# Changing a minibinder against a DUF1579 protein

The binder covered a patch of strands and surrounding loops on a DUF1579 domain-containing protein from Actinomycetes. Aromatic and methionine side chains lined this surface, with charged residues around them. Every structure and outcome here was computed, and nothing was measured at the bench.

Target sequence: MRNEAMERLDVLVGSWRTTLSDAWFLEPPDRKVPGSATIEWLGEAFVVLRWTMDGEDGQAASEMVLVLGRSDTRDAYTALYHDERGVCRVFAMTFDGTNWSLSREDPDMFQRFVAEVEPDRITGRWEASEDQGSTWRKDFDLVFEK

Starting binder, 71 residues: MKLTEEEKEIIREIVLKYAKKATDDEEEIRELLRKVFKEMRERIGGRAKEIFLIKYDIIRLFKKMKKELKK

The predicted pose of the binder on its target:
């Protein structure tokens, strides 16, 4: 019998259109950046999310990857982040079927993602803390739609 | 992301300029960082995905320079 906690992630599986918005580090303030995500099983044990922000004129799309798994020693999900620079980040992940979160507490900053999952829509936001979790600021919204 | 060495130097120049103005007020630091990202776009054409990928590198560089300037 396959890990029931991992089977719960099946609701995330699919091909999604993404919209990044309300990013404080981009202009203009109402800018929306389209993209796409695929969330697929890797074999029978892991889930891989590939997120691509659409390129602008003359520029190739960027790809970021999350590998979702479960720690048997901590009894918790993990997400391994990679991007095209070769950067790796390790996130703790929670998912209860509706509420999806990612977090990391690294020396540079703390970062978290909070989202609500519906059958055809994932509504999420990324936040960061530069003071080790004392205060948090929204970095951007990220919405997935089928 | 492919930044030329010239573009990297322009970024360092921009970050240093605004780091010199920084106080310990987190809201002022955030506003200075908005100016850094805006000027990067104006001078070297920082596109959304490029800025997205390097934003924490820029923030870390800003903080490093702010700390060095206080010595």
């Amino acid at each position: 019998m396959r890990n029931e906690a991992m089977e719960r992630l099946d609701v995330l599986v699919g091909s999604w259109r993404t919209t990044l918005s309300d990013a404080w580090f981009l202009e203009p303030p109402d800018r929306k950046v389209p993209g796409s995500a695929t969330i697929e099983w890797l074999g029978e044990a892991f889930v891989v999310l590939r997120w691509t922000m659409d390129g602008e004129d003359g520029q190739a799309a960027s790809e970021m990857v999350l590998v979702l798994g479960r720690s048997d020693t901590r009894d918790a999900y993990t997400a391994l982040y990679h991007d095209e620079r070769g950067v790796c980040r390790v996130f703790a992940m929670t998912f209860d079927g509706t509420n999806w979160s990612l977090s990391r507490e690294d020396p540079d900053m703390f970062q978290r993602f909070v989202a609500e999952v519906e059958p055809d829509r994932i509504t999420g936001r990324w936040e960061a803390s530069e003071d080790q979790g004392s205060t948090w600021r929204k970095d951007f919204d990220l919405v997935f739609e089928k | 992301m492919k930044l030329t060495e010239e573009e990297k130097e322009i970024i360092r120049e921009i970050v240093l300029k605004y780091a010199k103005k920084a106080t310990d007020d987190e809201e002022e630091i955030r506003e200075l960082l908005r100016k850094v990202f805006k000027e990067m776009r104006e001078r070297i054409g920082g596109r959304a995905k490029e800025i997205f990928l390097i934003k924490y590198d820029i923030i870390r560089l800003f903080k490093k320079m702010k700390k060095e300037l206080k010595k």

The binder's second helix lay against the loop carrying target W24 and F25. Its third helix ran from target W51 and M53 toward target M109 and E130. Below, target residues are labelled as such, and all others belong to the binder. Each mutant was made from the current lead, initially the starting design, and compared with it.

## 1. I59V

Mutant I59V behaved in the prediction as a binder equivalent to the current lead. Valine, one carbon smaller, rested against target W24 and M109 as isoleucine had, suggesting that the extra carbon contributed little at this third-helix position. The change was not kept.

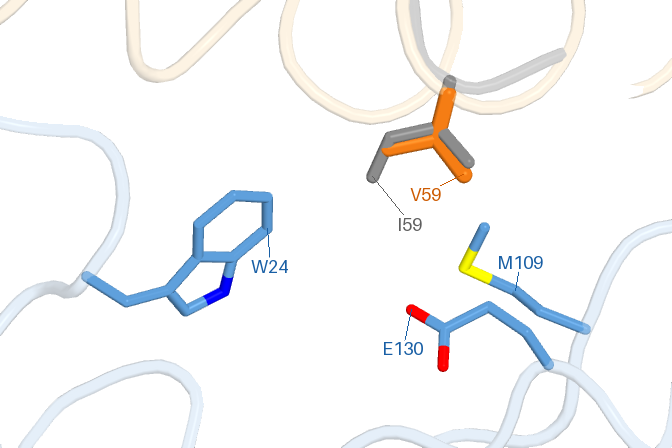
Close-up of I59V, with the old side chain in gray, the new one in orange, and target W24, M109 and E130 in blue. The close-ups each come from a single predicted structure, whose polar contacts are dashed; the text goes by what most predictions agree on, which may be fewer bonds.

## 2. E26K+K49A+D57K

The binder carrying E26K+K49A+D57K was predicted to fall far short of the current lead. E26 had sat near the like-charged target E130, K49 had touched target M53 and hydrogen-bonded to target S62 and the target A60 backbone, and D57 had formed a salt bridge with target R85.

The mutant could not be placed reliably and was dropped. Truncating position 49 and setting a positive charge opposite an arginine were plausible, unseparated causes.

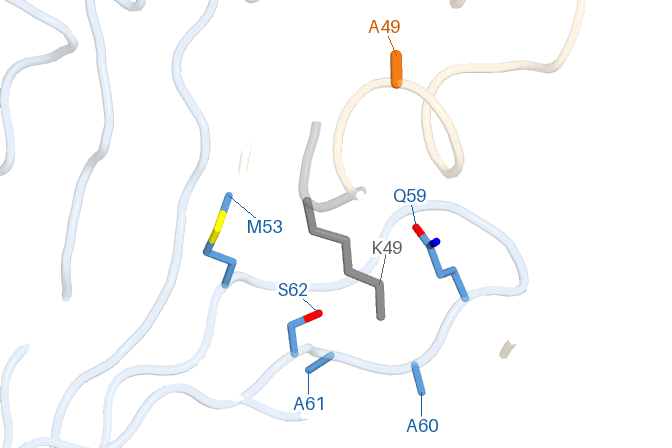
K49A, laid onto the earlier design's pose, with target M53, A60 and S62.

## 3. F37I+Y56H+D57L

The predicted effect of F37I+Y56H+D57L on binding was strongly negative. F37 had leaned on target W24 and F25, Y56 had touched target M109 and hydrogen-bonded to target Q111 and D139, and D57 had paired with target R85. No trustworthy binding geometry emerged. Smaller side chains at 37 and 56 and the lost charge at 57 may all have contributed, and the starting design stayed.

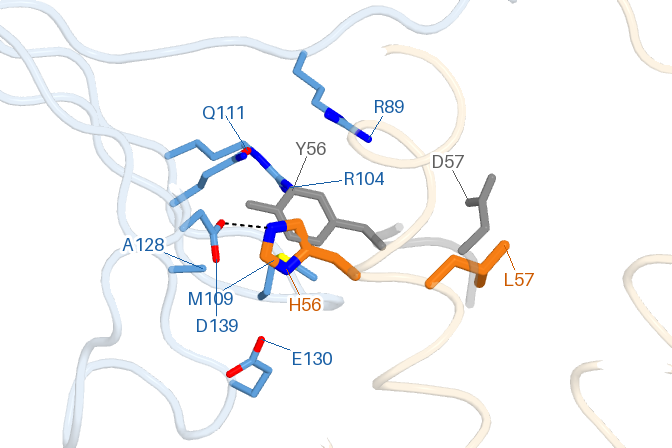
Y56H+D57L with target R89, M109, Q111 and D139.

## 4. K49W

Mutant K49W was modelled as an improved binder. Lysine, early in the third helix, had contacted target M53, A60 and S62. Tryptophan gave up the lysine's hydrogen bonds but spread over target W51, T52, M53, S62, E63 and M64, and hydrogen-bonded to target E84. Nearby, R47 gained a hydrogen bond to target Q59.

The broad indole ring probably covered this partly nonpolar patch better than a thin, flexible chain. This mutant became the current lead.

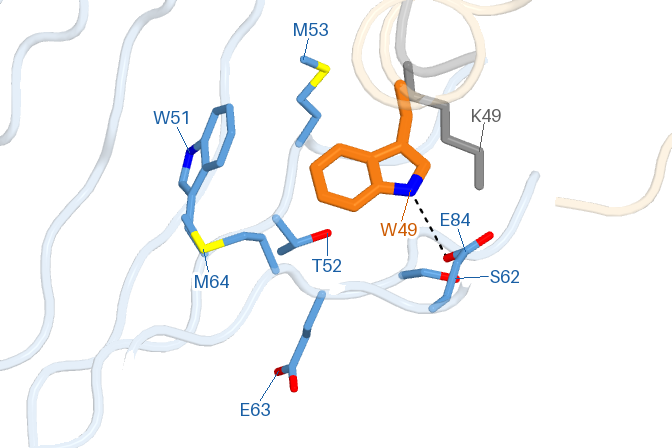
K49W with target W51, M53, S62, M64 and E84.

## 5. R34Y+L53I+Y56L

With R34Y+L53I+Y56L, the binder underperformed the current lead by a wide computed margin. Y34 traded contact with target W24 for a hydrogen bond to target E27. I53 kept target D83 and R85 but lost target E84. L56 still reached target M109, without the tyrosine's contact with target Q111 or hydrogen bond to target D139.

New salt bridges, from K55 to target D139 and K63 to target E130, apparently could not offset the thinner packing. The changes were discarded.

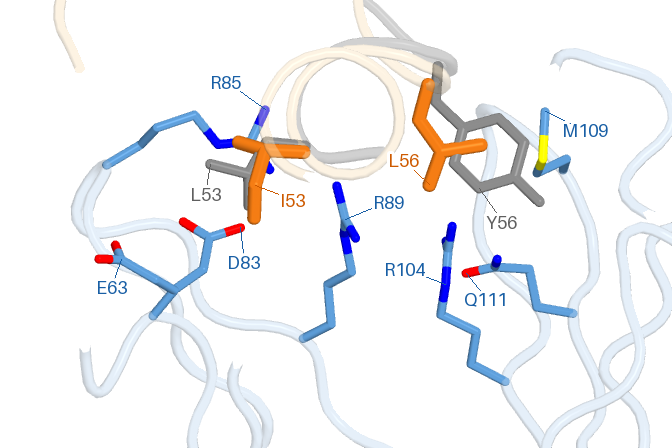
Y56L+L53I with target D83, R85, M109 and Q111.

## 6. I54V

The effect of I54V on predicted binding was negative. Both side chains only grazed target R85, so direct contacts did not explain the result. Elsewhere, W49 lost touch with target W51, T52 and E63, and R41 approached the like-charged target R31. Isoleucine may have helped seat the helix indirectly, and it was retained.

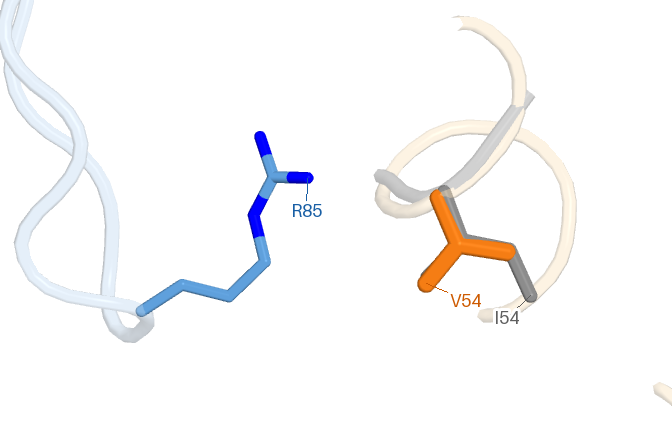
I54V with target R85.

## 7. L33Y+I51E+R60E

Mutant L33Y+I51E+R60E was predicted to be a severely compromised binder. L33 had touched target W24, I51 had nestled against target F25 and L26, and R60 had formed a salt bridge with target D108. The new complex was too uncertain to read. Glutamate would be expected to suit neither the oily neighbours of position 51 nor the acid facing position 60, though neither change was tested alone. The current lead stood.

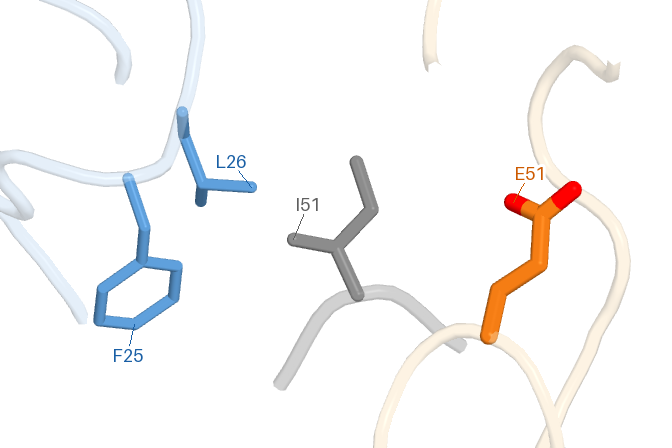
I51E, laid onto the earlier design's pose, with target F25 and L26.

## 8. K38R+K55R+Y56F

The binder carrying K38R+K55R+Y56F far outperformed the current lead in predicted binding. K38 had lacked a steady partner, whereas R38 lay against target E27 and formed a salt bridge with it. R55 kept the contact with target F25 and added a salt bridge to target D139. F56 gave up the tyrosine's hydrogen bond to that aspartate, kept target M109 and Q111, and reached target A128. K63 also paired with target E130, while A48 lost target V33.

Arginine's reach probably suited the acids, and a ring without a hydroxyl may have settled more easily beside target M109. The credit belonged to the set, which was carried forward as the current lead.

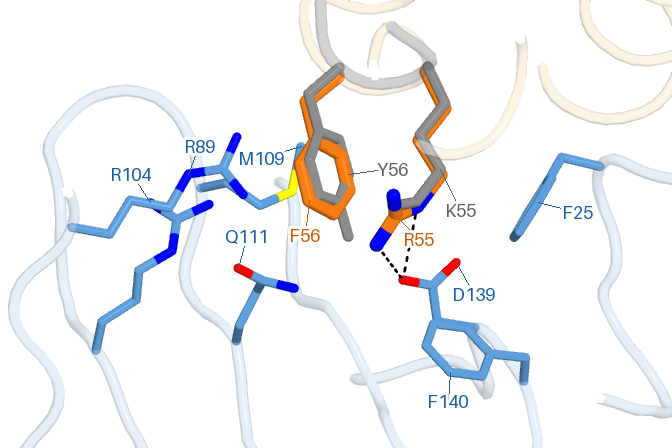
Y56F+K55R with target F25, M109, Q111 and D139.

## 9. E27D+A48W+I51L

The computed effect of E27D+A48W+I51L on binding was negative. D27 lost the salt bridge to target R137, which E26 took over. W48 added target V33 and M53 to the alanine's contact with target L26, but L51 no longer held target F25 or L26. The bulk at 48 or the different branching at 51 may have loosened the fit against that loop. The mutant was set aside.

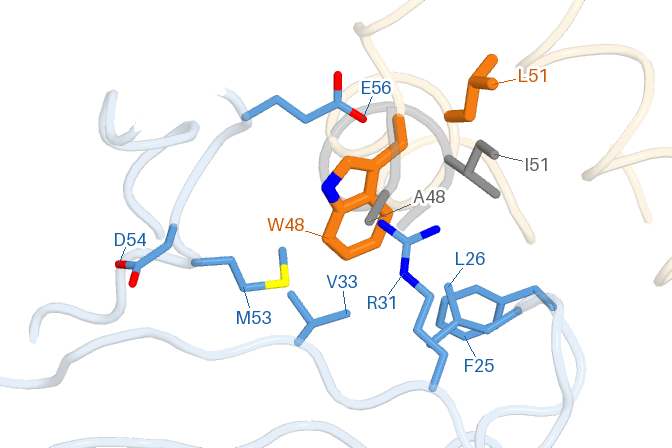
A48W+I51L with target F25, L26, V33 and M53.

## 10. W49F+R55F+I59N

Mutant W49F+R55F+I59N came out as a much weaker predicted binder. In the current lead, W49 covered target M53, A61 and S62, R55 engaged target F25 and D139, and I59 touched target W24 and M109. The mutant found no dependable placement and was rejected. A smaller ring, a lost salt bridge and a polar amide among nonpolar neighbours were all possible causes.

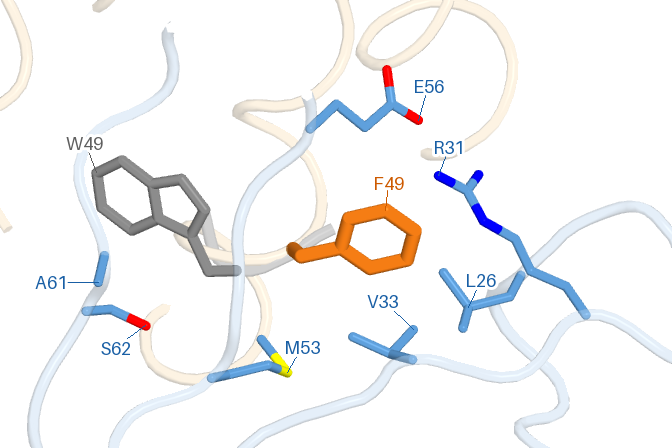
W49F with target M53, A61 and S62.

## 11. F56H

With F56H alone, the binder was predicted to trail the current lead by a large margin. Histidine kept target M109 but lost target Q111 and A128. R60 also came near the like-charged target R89, and R30 lost a salt bridge with target E130.

This single change showed the sensitivity of position 56. A smaller, more polar ring apparently could not fill the site as phenylalanine did, and F56 stayed.

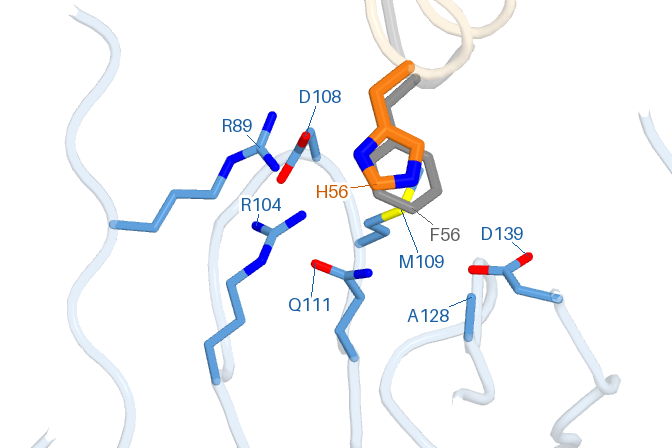
F56H with target R89, M109, Q111 and A128.

## 12. R38Y+F52W+R55F

The modelled effect of R38Y+F52W+R55F on binding was strongly negative. The changes removed the arginines paired with target E27 and D139, and enlarged the ring that had sat among target F25, W51, M53 and F140. With no credible arrangement of the complex, lost charge pairing and crowding remained inferences. None of the changes was adopted.

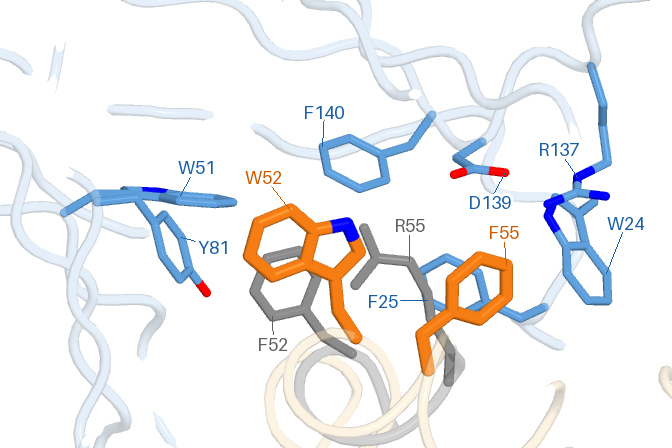
F52W+R55F with target F25, W51, D139 and F140.

## 13. I10T+E26P+E27D

Mutant I10T+E26P+E27D behaved as an improved binder in the prediction. Position 10, in the first helix, had no lasting target contact before or after. P26 removed a negative charge near target E130 and only brushed target R137. D27 kept the salt bridge to target R137, while R34 stopped resting against target W24.

Relief of repulsion, or proline's fit near the start of a helix, might have helped, but the contacts gave no clear explanation. This mutant became the current lead.

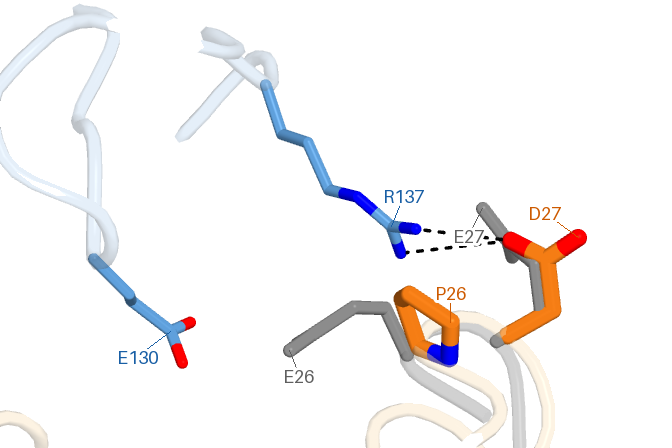
E26P+E27D with target E130 and R137.

## 14. L33I

The binder carrying L33I matched the current lead in predicted binding. Either isomer touched target W24, suggesting that branching mattered little here. R34 regained its contact with that tryptophan, and K63 lost a hydrogen bond to the target E130 backbone. Leucine was kept.

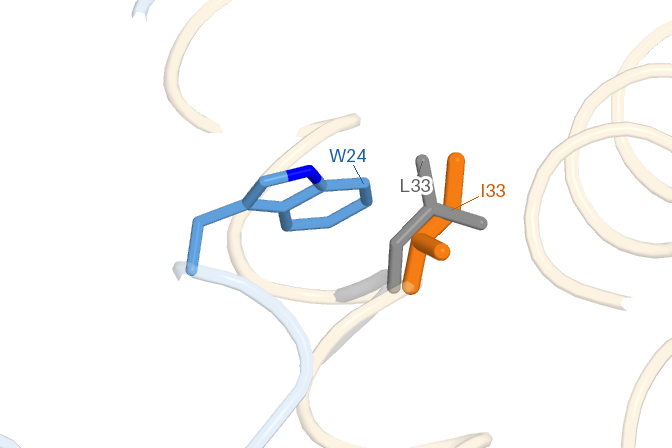
L33I with target W24.

## 15. K8E+F52Y+K64R

The predicted effect of K8E+F52Y+K64R on binding was neutral. Positions 8 and 64 had no steady target partners in either form. Y52 sat among target F25, W51, M53 and F140 as phenylalanine had, so the pocket seemed to accept a hydroxyl. Added contacts from R34 to target W24 and A48 to target M53 brought no evident benefit, and the current lead was unchanged.

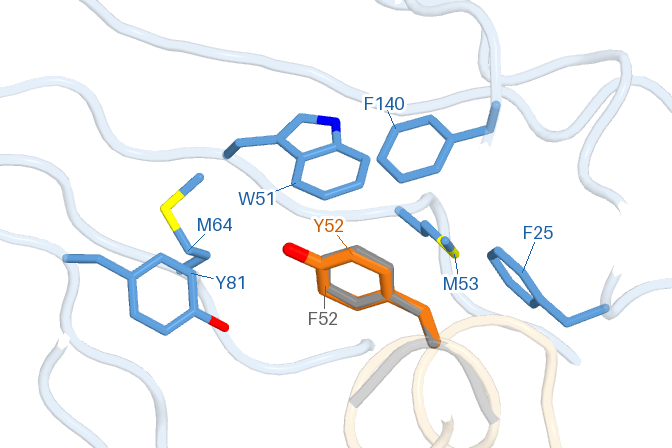
F52Y with target F25, W51, M53 and F140.

## 16. I51V+L53W+F56I

Mutant I51V+L53W+F56I was modelled as a greatly compromised binder. V51 held target L26 but lost target F25, and I56 held target M109 but lost target Q111 and A128. W53 kept target D83 and the backbone hydrogen bond to target R85, while its side chain shifted from target E84 and R85 toward target M53, S62, E63 and M64.

M1, R38 and K63 lost contacts too. The wider reach at 53 and gains elsewhere apparently did not make up for the losses, and the mutant was dropped.

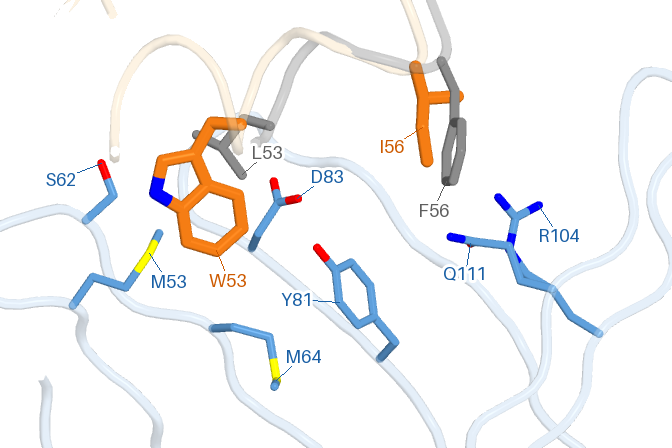
L53W+F56I with target M53, S62, M64, D83 and Q111.

## 17. K2N+F52Y+K71Q

With K2N+F52Y+K71Q, the binder was predicted to bind about as well as the current lead. Positions 2 and 71, at the chain ends, made no stable target contact before or after. Y52 again preserved the contacts with target F25, W51, M53 and F140, supporting the idea that its hydroxyl was tolerated. The changes were not carried forward.

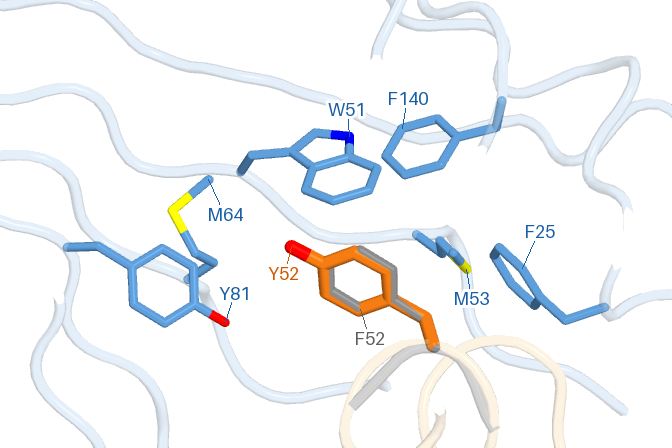
F52Y with target F25, W51, M53, M64, Y81 and F140.

## The final design

The best design overall was mutant 13, which carried I10T+E26P+E27D+K38R+K49W+K55R+Y56F relative to the start. It was predicted to bind far better than the starting design, with a confidently modelled interface.

Final sequence: MKLTEEEKETIREIVLKYAKKATDDPDEIRELLRKVFREMRERIGGRAWEIFLIRFDIIRLFKKMKKELKK

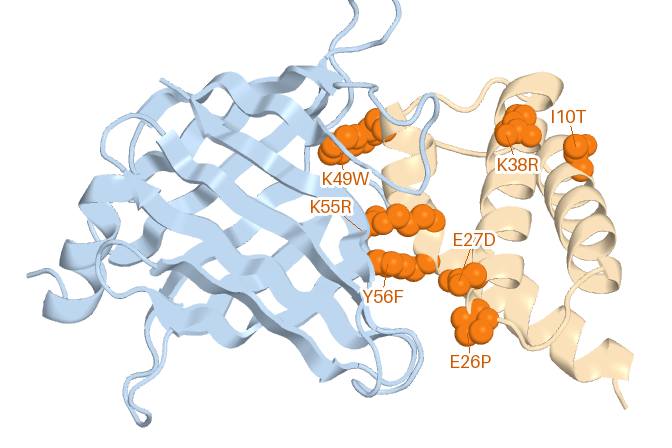
The whole final complex, with the target in pale blue, the binder in pale orange, and side chains that differ from the start as orange spheres.

## What this target wants from a binder

The predictions favored a row of aromatic side chains along the third helix. This meant tryptophan at 49 over target M53 and S62, phenylalanine or tyrosine at 52 beside target W51 and F140, and phenylalanine at 56 against target M109, Q111 and A128. Single changes supported the choices at 49 and 56. Nonpolar L33, F37, I51 and I59 covered the loop from target W24 to L26, with isoleucine tolerated at 33 and valine at 59.

Around this core, the favored designs offered complementary charges: R38 to target E27, R55 to target D139, R60 to target D108, K63 to target E130, D57 to target R85 and D27 to target R137. None of these pairs was tested in isolation.

The predictions disfavored histidine at 56 and valine at 54, even though position 54 hardly met the target. Combined changes also argued, less directly, against aliphatic residues at 56, smaller residues at 49, tryptophan at 52, replacing I51 or L53, a polar residue at 59, and removing or reversing the charges at 38, 55, 57 and 60.